# Reading a minibinder's interface with ATP synthase subunit E

The surface this binder covers on subunit E of a Bacteroidales ATP synthase has two neighbouring parts: an exposed strand edge, and a group of helices rich in hydrophobic side chains. The 78-residue minibinder meets them with a strand and a helix of its own.

Target sequence: MDAKIRELTDKIFNEGVEKGKLEADRLVADAQSKSDEMLNQAKAEAERIIRDAEKRSDELKKNVEAELKLYAAQTLDALKASVANSITDKIAQGNVKAAAEDPNFMREVIRKIVENWTPGNDVVIETADAKGLEEYFASNAKDLLNKGVTINEVAGTATNFVLKPADGSYKIQFGEEELKSFFQSFLRPRLVEMLF

Starting binder sequence: GPYYDPENLEGLYEALSMRAFVKDDDGNEYILEASVYQSIEDGKLAVRLESDGEIADDTKADVMDIAAQSYKTYLIQL

Computed backbone of the complex, before any changes:
């Protein structure tokens, strides 16, 4: 009787131990599976972070390259403008000097302005070489002398002129500074276009 | 045709700047600056006047015409 009870008790004990081992094995296997899953997820996340960083690095590189190209283009445009200003200034000074050495340049300018004189009062011209201007009009614009144009001699250079109406309500000066300003303003954009 | 004071300078470049010295009936003197602008697109002229005093309308019209004609004349001489 003790042997049968002992045999049955041992059988129940061994089945309990075996069930306990199987359950322990399942728990270890589950823990290992979860650990492997966590490692795989961590690796995937790390790879995603690296890819995102590489993508942002490539985008930054492209943006920096585009910005450098823009700055280079802006620097070239500024240099072109500086070169054009320097050449325009030199050409304007040369043209002013050439006009000062050829008295007929400004005489022709004054002739055309006076021919198209629209104000209601007759024009008075003041110049240092009134005789030279009168002779120029006599040779090139004879009818102007008959139209009430008055030419008065004043101190100054032969290329400086003052135009005013007979009533003296205003006067306009034409001289080297005004001529230089014209050449600078006129030539600068055209020179930039031709050179570049 | 009469020249106009532009509302803004877009598409225009300054082609000539000139000054008129204006004297009123009381003997006061003012400077009237005329700036001739030219349109890049069609070459039309505009004239802006600036003054440090009140200028008679007839004088303004005269100076605008003379400024525009001066610019046209300088162009011909080139």
């Amino acid at each position: 009787m003790d042997a049968k009870i002992r045999e049955l008790t041992d059988k129940i004990f061994n089945e309990g131990v075996e069930k306990g081992k199987l359950e322990a094995d399942r728990l270890v296997a589950d823990a290992q599976s979860k650990s492997d899953e966590m490692l795989n997820q961590a690796k995937a996340e790390a790879e995603r972070i690296i890819r995102d960083a590489e993508k942002r690095s490539d985008e930054l590189k492209k943006n920096v390259e585009a910005e450098l190209k823009l700055y280079a283009a802006q620097t070239l445009d500024a240099l072109k403008a500086s070169v054009a200003n320097s050449i325009t200034d030199k050409i304007a000074q040369g043209n002013v000097k050439a006009a000062a050495e050829d008295p007929n340049f400004m005489r022709e300018v004054i002739r055309k302005i006076v021919e198209n004189w629209t104000p209601g009062n007759d024009v008075v011209i003041e110049t240092a070489d009134a005789k030279g201007l009168e002779e120029y009009f006599a040779s090139n614009a004879k009818d102007l002398l008959n139209k009430g144009v008055t030419i008065n001699e004043v101190a100054g250079t032969a290329t400086n002129f003052v135009l005013k109406p007979a009533d003296g309500s205003y006067k306009i000066q034409f001289g080297e500074e005004e001529l230089k300003s014209f050449f600078q303003s006129f030539l600068r954009p055209r020179l930039v276009e031709m050179l570049f | 045709g009469p020249y106009y004071d532009p509302e803004n300078l877009e598409g225009l470049y300054e082609a000539l700047s000139m000054r008129a010295f204006v004297k009123d009936d009381d003997g006061n003197e003012y400077i009237l600056e005329a700036s001739v602008y030219q349109s890049i697109e069609d070459g039309k002229l505009a004239v802006r006047l600036e003054s440090d005093g009140e200028i008679a309308d007839d004088t303004k019209a005269d100076v605008m015409d003379i400024a525009a004609q001066s610019y046209k004349t300088y162009l011909i001489q080139l």

All structures and binding effects here come from computation, not from measurement. Each mutant is compared with the parent, meaning the best design so far. Residues numbered up to 78 belong to the binder, and those above 100 belong to the target.

## The binder's helix and strand

Problem: Binder Asp62 lies against target Pro119 and hydrogen-bonds to Tyr170. Further along the helix, Tyr74 contacts target Val109, Leu179 and Phe182. What do D62M and Y74W do together?

Solution: The pair is predicted to be severely damaging. No reliable bound arrangement emerges, so there are no new contacts to read. A lost hydrogen bond or an oversized ring could be responsible.

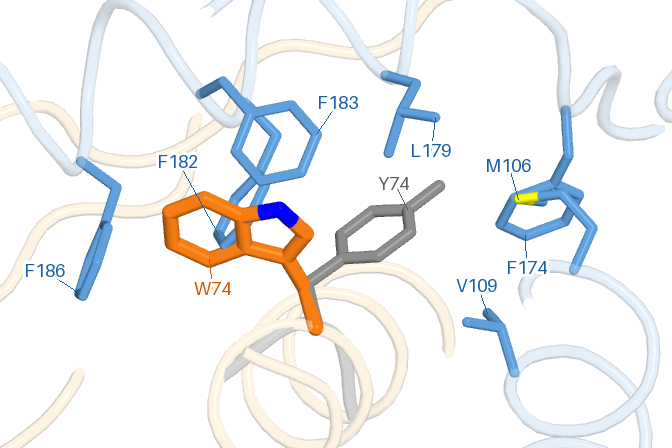
Y74W near target Val109, Phe174, Leu179 and Phe182, laid onto the parent's pose, with the old side chain gray, the new one orange and target residues blue. Dashes in these pictures mark polar contacts in a single prediction; the discussion ignores those that don't recur across predictions.

Problem: Phe21, on the binder's strand, pairs its backbone with target Lys171 and rests against Lys171 and Gln173. What if F21W accompanies D62M, at the Pro119 and Tyr170 contact?

Solution: This mutant is predicted to weaken binding greatly, and it cannot be placed on the target with confidence. Suspicion falls on the shared D62M, although neither mutant isolates it.

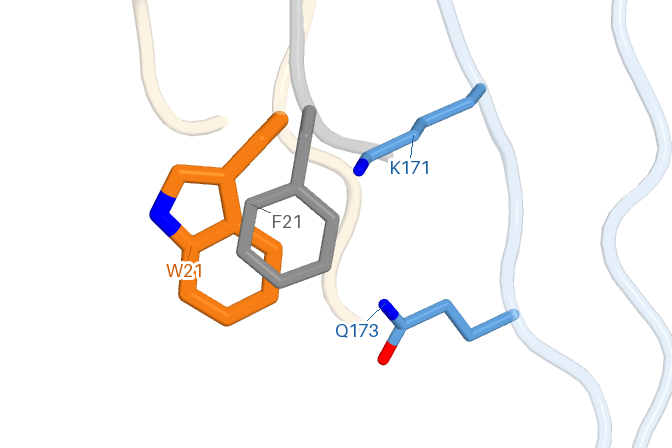
F21W beside target Lys171 and Gln173, laid onto the parent's pose.

Problem: Binder Lys23 pairs backbone to backbone with target Ser169, while Asp65 on the helix grazes target Thr118. How do K23H and D65N fare?

Solution: They are predicted to be tolerated, with no real change, and the parent stays. His23 keeps the backbone bond, which plausibly depends little on the side chain, and adds contact with target Lys171. Asn65 remains peripheral. Elsewhere, binder Met18 loses target Ile172, and Leu78 loses Phe183.

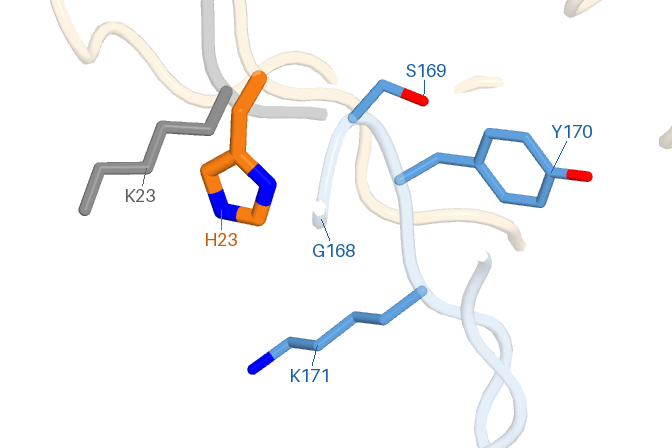
K23H beside target Ser169, Tyr170 and Lys171.

Problem: Binder Tyr74 points from the helix toward target Val109, Leu179 and Phe182. What does Y74L do?

Solution: Y74L is predicted to strengthen binding, and this mutant becomes the parent. Leu74 keeps Val109 and Phe182 and trades Leu179 for Phe174. On the binder's strand, Ser17 gains a backbone hydrogen bond to target Ser181 and Arg19 pairs with Gln173, though Met18 loses Ile172. A smaller, wholly nonpolar side chain may suit this hydrophobic patch better and let the strand settle.

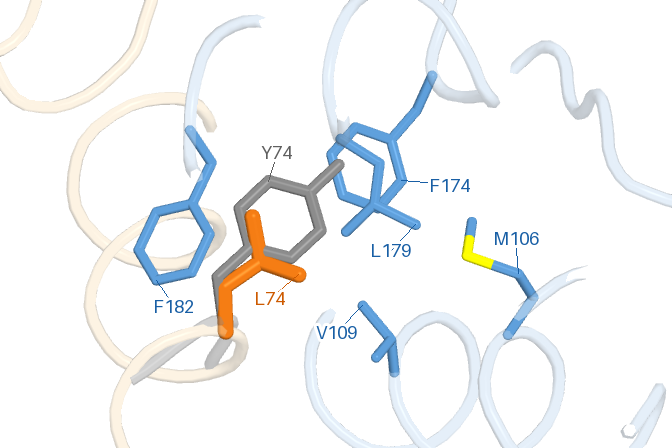
Y74L among target Val109, Phe174, Leu179 and Phe182.

## Around the target's phenylalanine-rich helix

Problem: On the binder's helix, Gln69 brushes target Asn116, and Leu75 sits against target Phe182 and Phe186. What follows from Q69T with L75W?

Solution: A large loss of binding is predicted, with no dependable model of the complex. Tryptophan may be too bulky beside the phenylalanines, but its effect cannot be separated from that of Q69T.

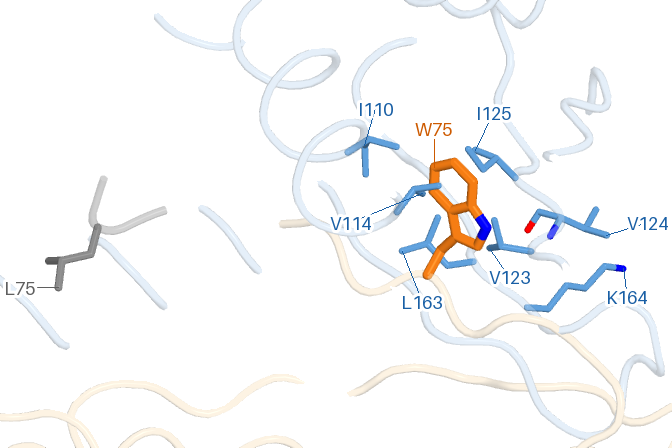
L75W laid onto the parent's pose, with target residues including Ile110, Val114, Ile125 and Leu163.

Problem: Glu14, on the binder's strand, makes only glancing contact with target Ser185. What is the effect of E14L?

Solution: It is predicted to be damaging. Leu14 gains a backbone hydrogen bond to Ser185, so the contacts do not explain the loss.

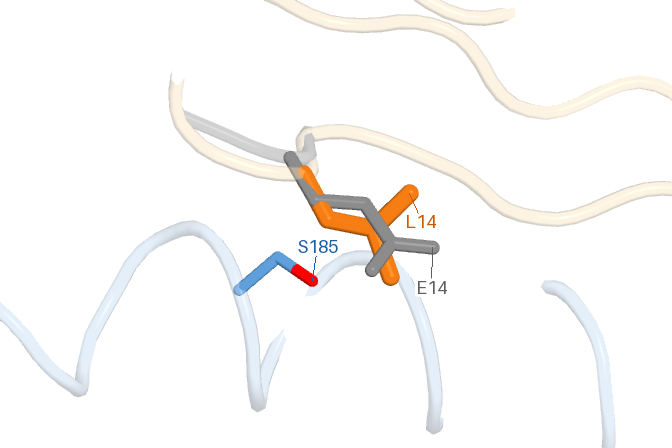
E14L beside target Ser185.

Problem: Binder Ser70, in the helix, touches target Phe174, and the terminal Leu78 contacts target Phe182 and Phe186. How does the parent respond to S70D and L78F?

Solution: Together they are predicted to weaken binding. Asp70 now meets target Ile113, and Phe78 lies among Phe105, Phe182 and Phe183. Binder Thr73 gains a hydrogen bond to Asn116, but both it and Leu74 lose Val109. A charge in hydrophobic surroundings may be costly, or the larger ring may shift the helix.

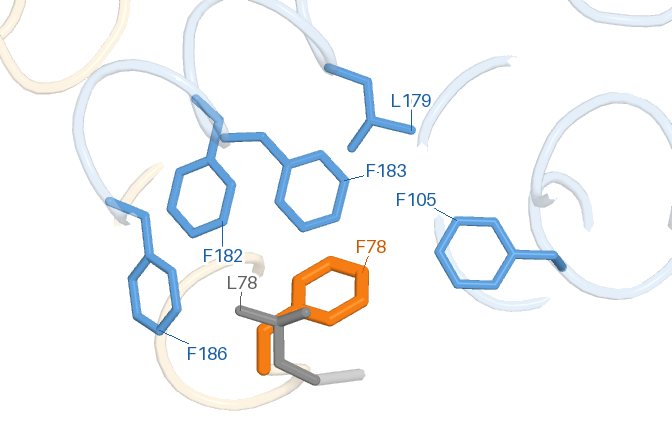
L78F among target Phe105, Phe182, Phe183 and Phe186.

## The target's strand edge and neighbouring loop

Problem: Binder Glu14 skims target Ser185, and Phe21 lies across target Lys171 and Gln173. What happens with E14L and F21D?

Solution: The combination is predicted to be damaging. Leu14 again bonds through its backbone to Ser185, while Asp21 keeps its pairing and contact with Lys171 but loses Gln173. Since E14L alone is also unfavourable, the cost of removing the ring is unclear.

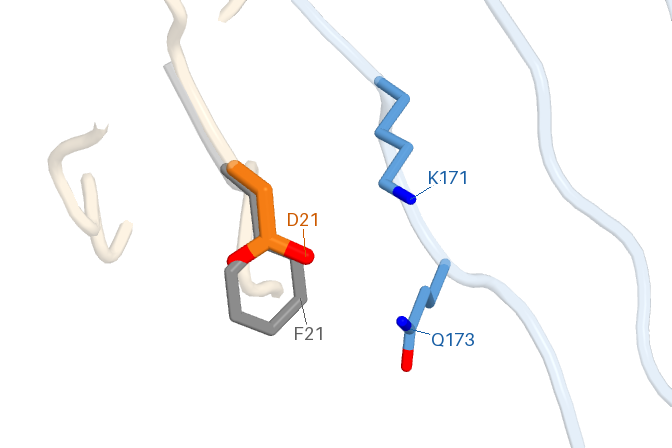
F21D beside target Lys171 and Gln173.

Problem: Binder Asp62 sits against target Pro119 and Tyr170, hydrogen-bonding to the latter. What does D62W do alone?

Solution: It is predicted to weaken binding drastically, leaving no trustworthy bound structure. The large ring probably crowds the site and cannot reproduce the carboxylate's hydrogen bond.

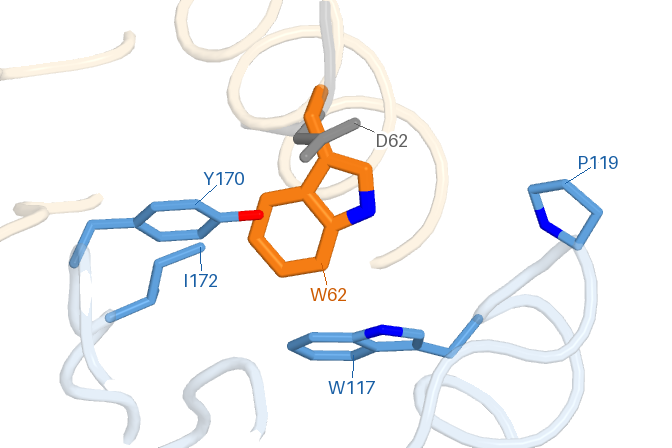
D62W near target Trp117, Pro119, Tyr170 and Ile172, laid onto the parent's pose.

Problem: What about D62S, at the same contact with target Pro119 and Tyr170?

Solution: Serine is predicted to be damaging too, though less so than tryptophan. Ser62 still touches both residues, and binder Val63 gains contact with Tyr170, but the hydrogen bond disappears. Serine seems to fit the space while being too short to make that bond.

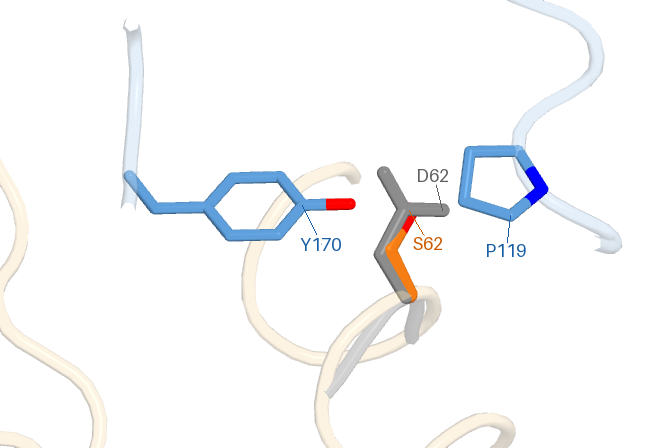
D62S beside target Pro119 and Tyr170.

Problem: Binder Asp62 bonds to target Tyr170, while Leu78, past the far end of the helix, meets Phe182 and Phe186. How do D62L and L78F fare together?

Solution: They are predicted to be highly damaging, and the binder's placement becomes uncertain. L78F may contribute, but every mutant with a sizeable hydrophobic residue at position 62 has behaved this way, which suggests a need for a compact polar group.

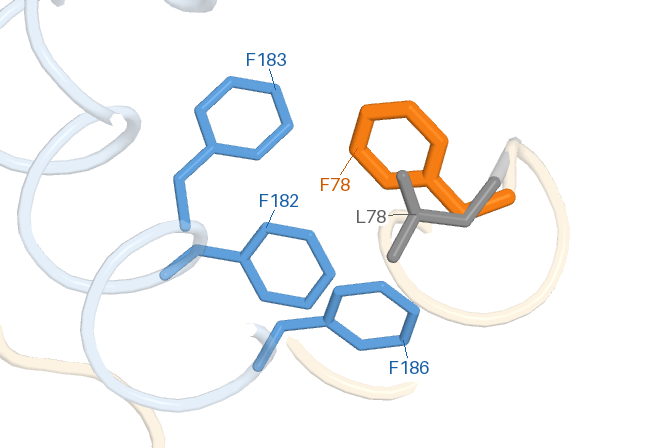
L78F beside target Phe182, Phe183 and Phe186.

## The end of the binder's helix and the interface rim

Problem: Binder Thr73 contacts target Val109, Lys112 and Ile113. One turn later, Gln77 rests on target Phe105 and Val109. What do T73F and Q77S do?

Solution: This mutant is predicted to weaken binding. Phe73 keeps Lys112 and Ile113 and reaches Asn116 but loses Val109, while Ser77 hardly reaches Phe105 or Val109. Added bulk at 73, lost reach at 77, or both may loosen the fit between the helices.

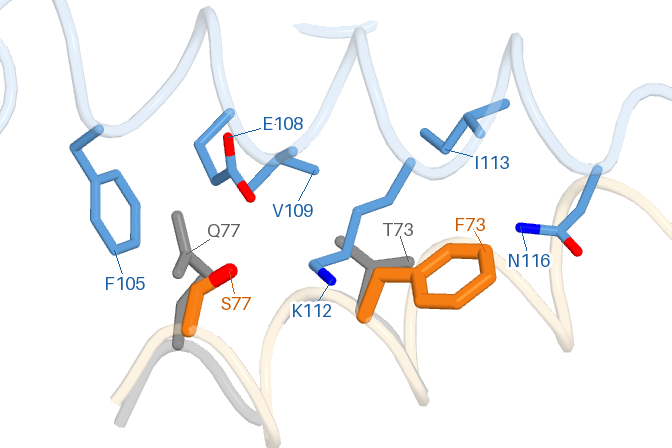
T73F and Q77S facing target Phe105, Val109, Lys112, Ile113 and Asn116.

Problem: Binder Glu14 sits at the rim, just within reach of target Ser185. What comes of E14Q?

Solution: Weaker binding is predicted. Like leucine, glutamine gains a backbone hydrogen bond to Ser185, so the contacts again offer no explanation. Both mutations remove a negative charge, which may matter over a longer range.

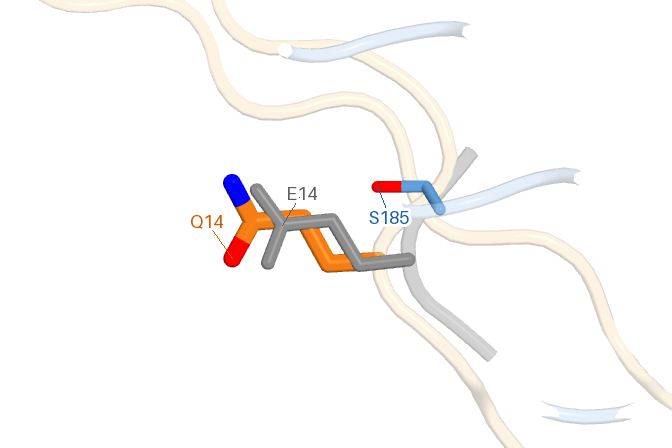
E14Q beside target Ser185.

Problem: Asp52, in a binder loop, has no lasting contact with the target, whereas Thr73 touches Val109, Lys112 and Ile113. What is the result of D52N with T73A?

Solution: The pair is predicted to be advantageous, and both mutations carry forward. Asn52 still makes no steady contact, and Ala73 retains only Lys112. However, binder Ser70 gains target Ile113, Ile76 gains Lys112, and Gln77 hydrogen-bonds to Lys112. Alanine is small and favours helices, so it may let its neighbours approach, though a contribution from D52N cannot be excluded.

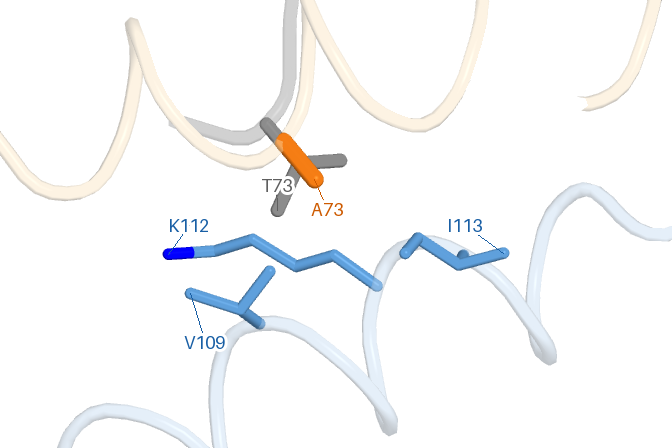
T73A facing target Val109, Lys112 and Ile113.

Problem: In this parent, Tyr13 on the binder's strand has no stable target contact, and Ile76 on the helix leans on target Lys112. What do Y13E and I76A do?

Solution: They are predicted to strengthen binding, and both are kept. Glu13 lightly touches target Pro189, and Ala76 maintains contact with Lys112. Binder Ala73 gains Val109, while Leu75 loses Phe182. Less bulk may again help the helices settle, or the added charge may help; this mutant cannot distinguish them.

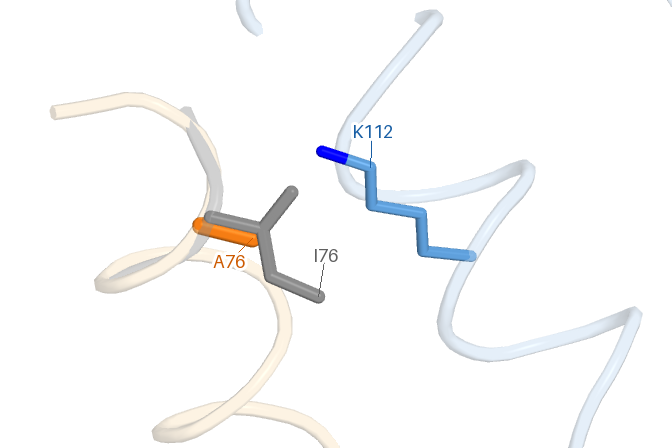
I76A beside target Lys112.

## The whole interface

The best design overall combines Y13E, D52N, T73A, Y74L and I76A, and is predicted to bind far better than the starting sequence, with a confidently modelled interface.

Final binder sequence: GPYYDPENLEGLEEALSMRAFVKDDDGNEYILEASVYQSIEDGKLAVRLESNGEIADDTKADVMDIAAQSYKALLAQL

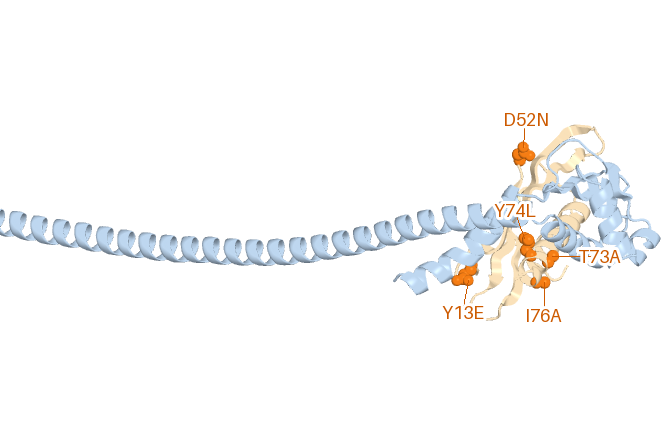
The final complex, with the target pale blue, the binder pale orange and side chains that differ from the start as orange spheres.

Along the target's strand edge, the predictions favour backbone pairing, with binder Arg19, Phe21 and Lys23 bonding to Gln173, Lys171 and Ser169. Nearby, binder Val22, Thr59 and Ile66 gather around target Tyr170, and Asp62 hydrogen-bonds to it. Aspartate is the best residue tried at 62, where hydrophobic replacements are the clearest thing to avoid.

Against the target's phenylalanines, the favoured design uses leucines at binder positions 16, 74, 75 and 78. The evidence is most direct at 74, where leucine beats tyrosine. Mutants with tryptophan at 74 or 75, or phenylalanine at 78, are all predicted to bind worse, though each carries another mutation, as does the one with aspartate at 70.

Facing target Val109 and Lys112, the predictions lean toward small side chains at binder positions 73 and 76, with a glutamine at 77 long enough to form hydrogen bonds; these preferences also rest on paired mutations. At the rim, they favour keeping the negatively charged Glu14, even though it makes so little direct contact.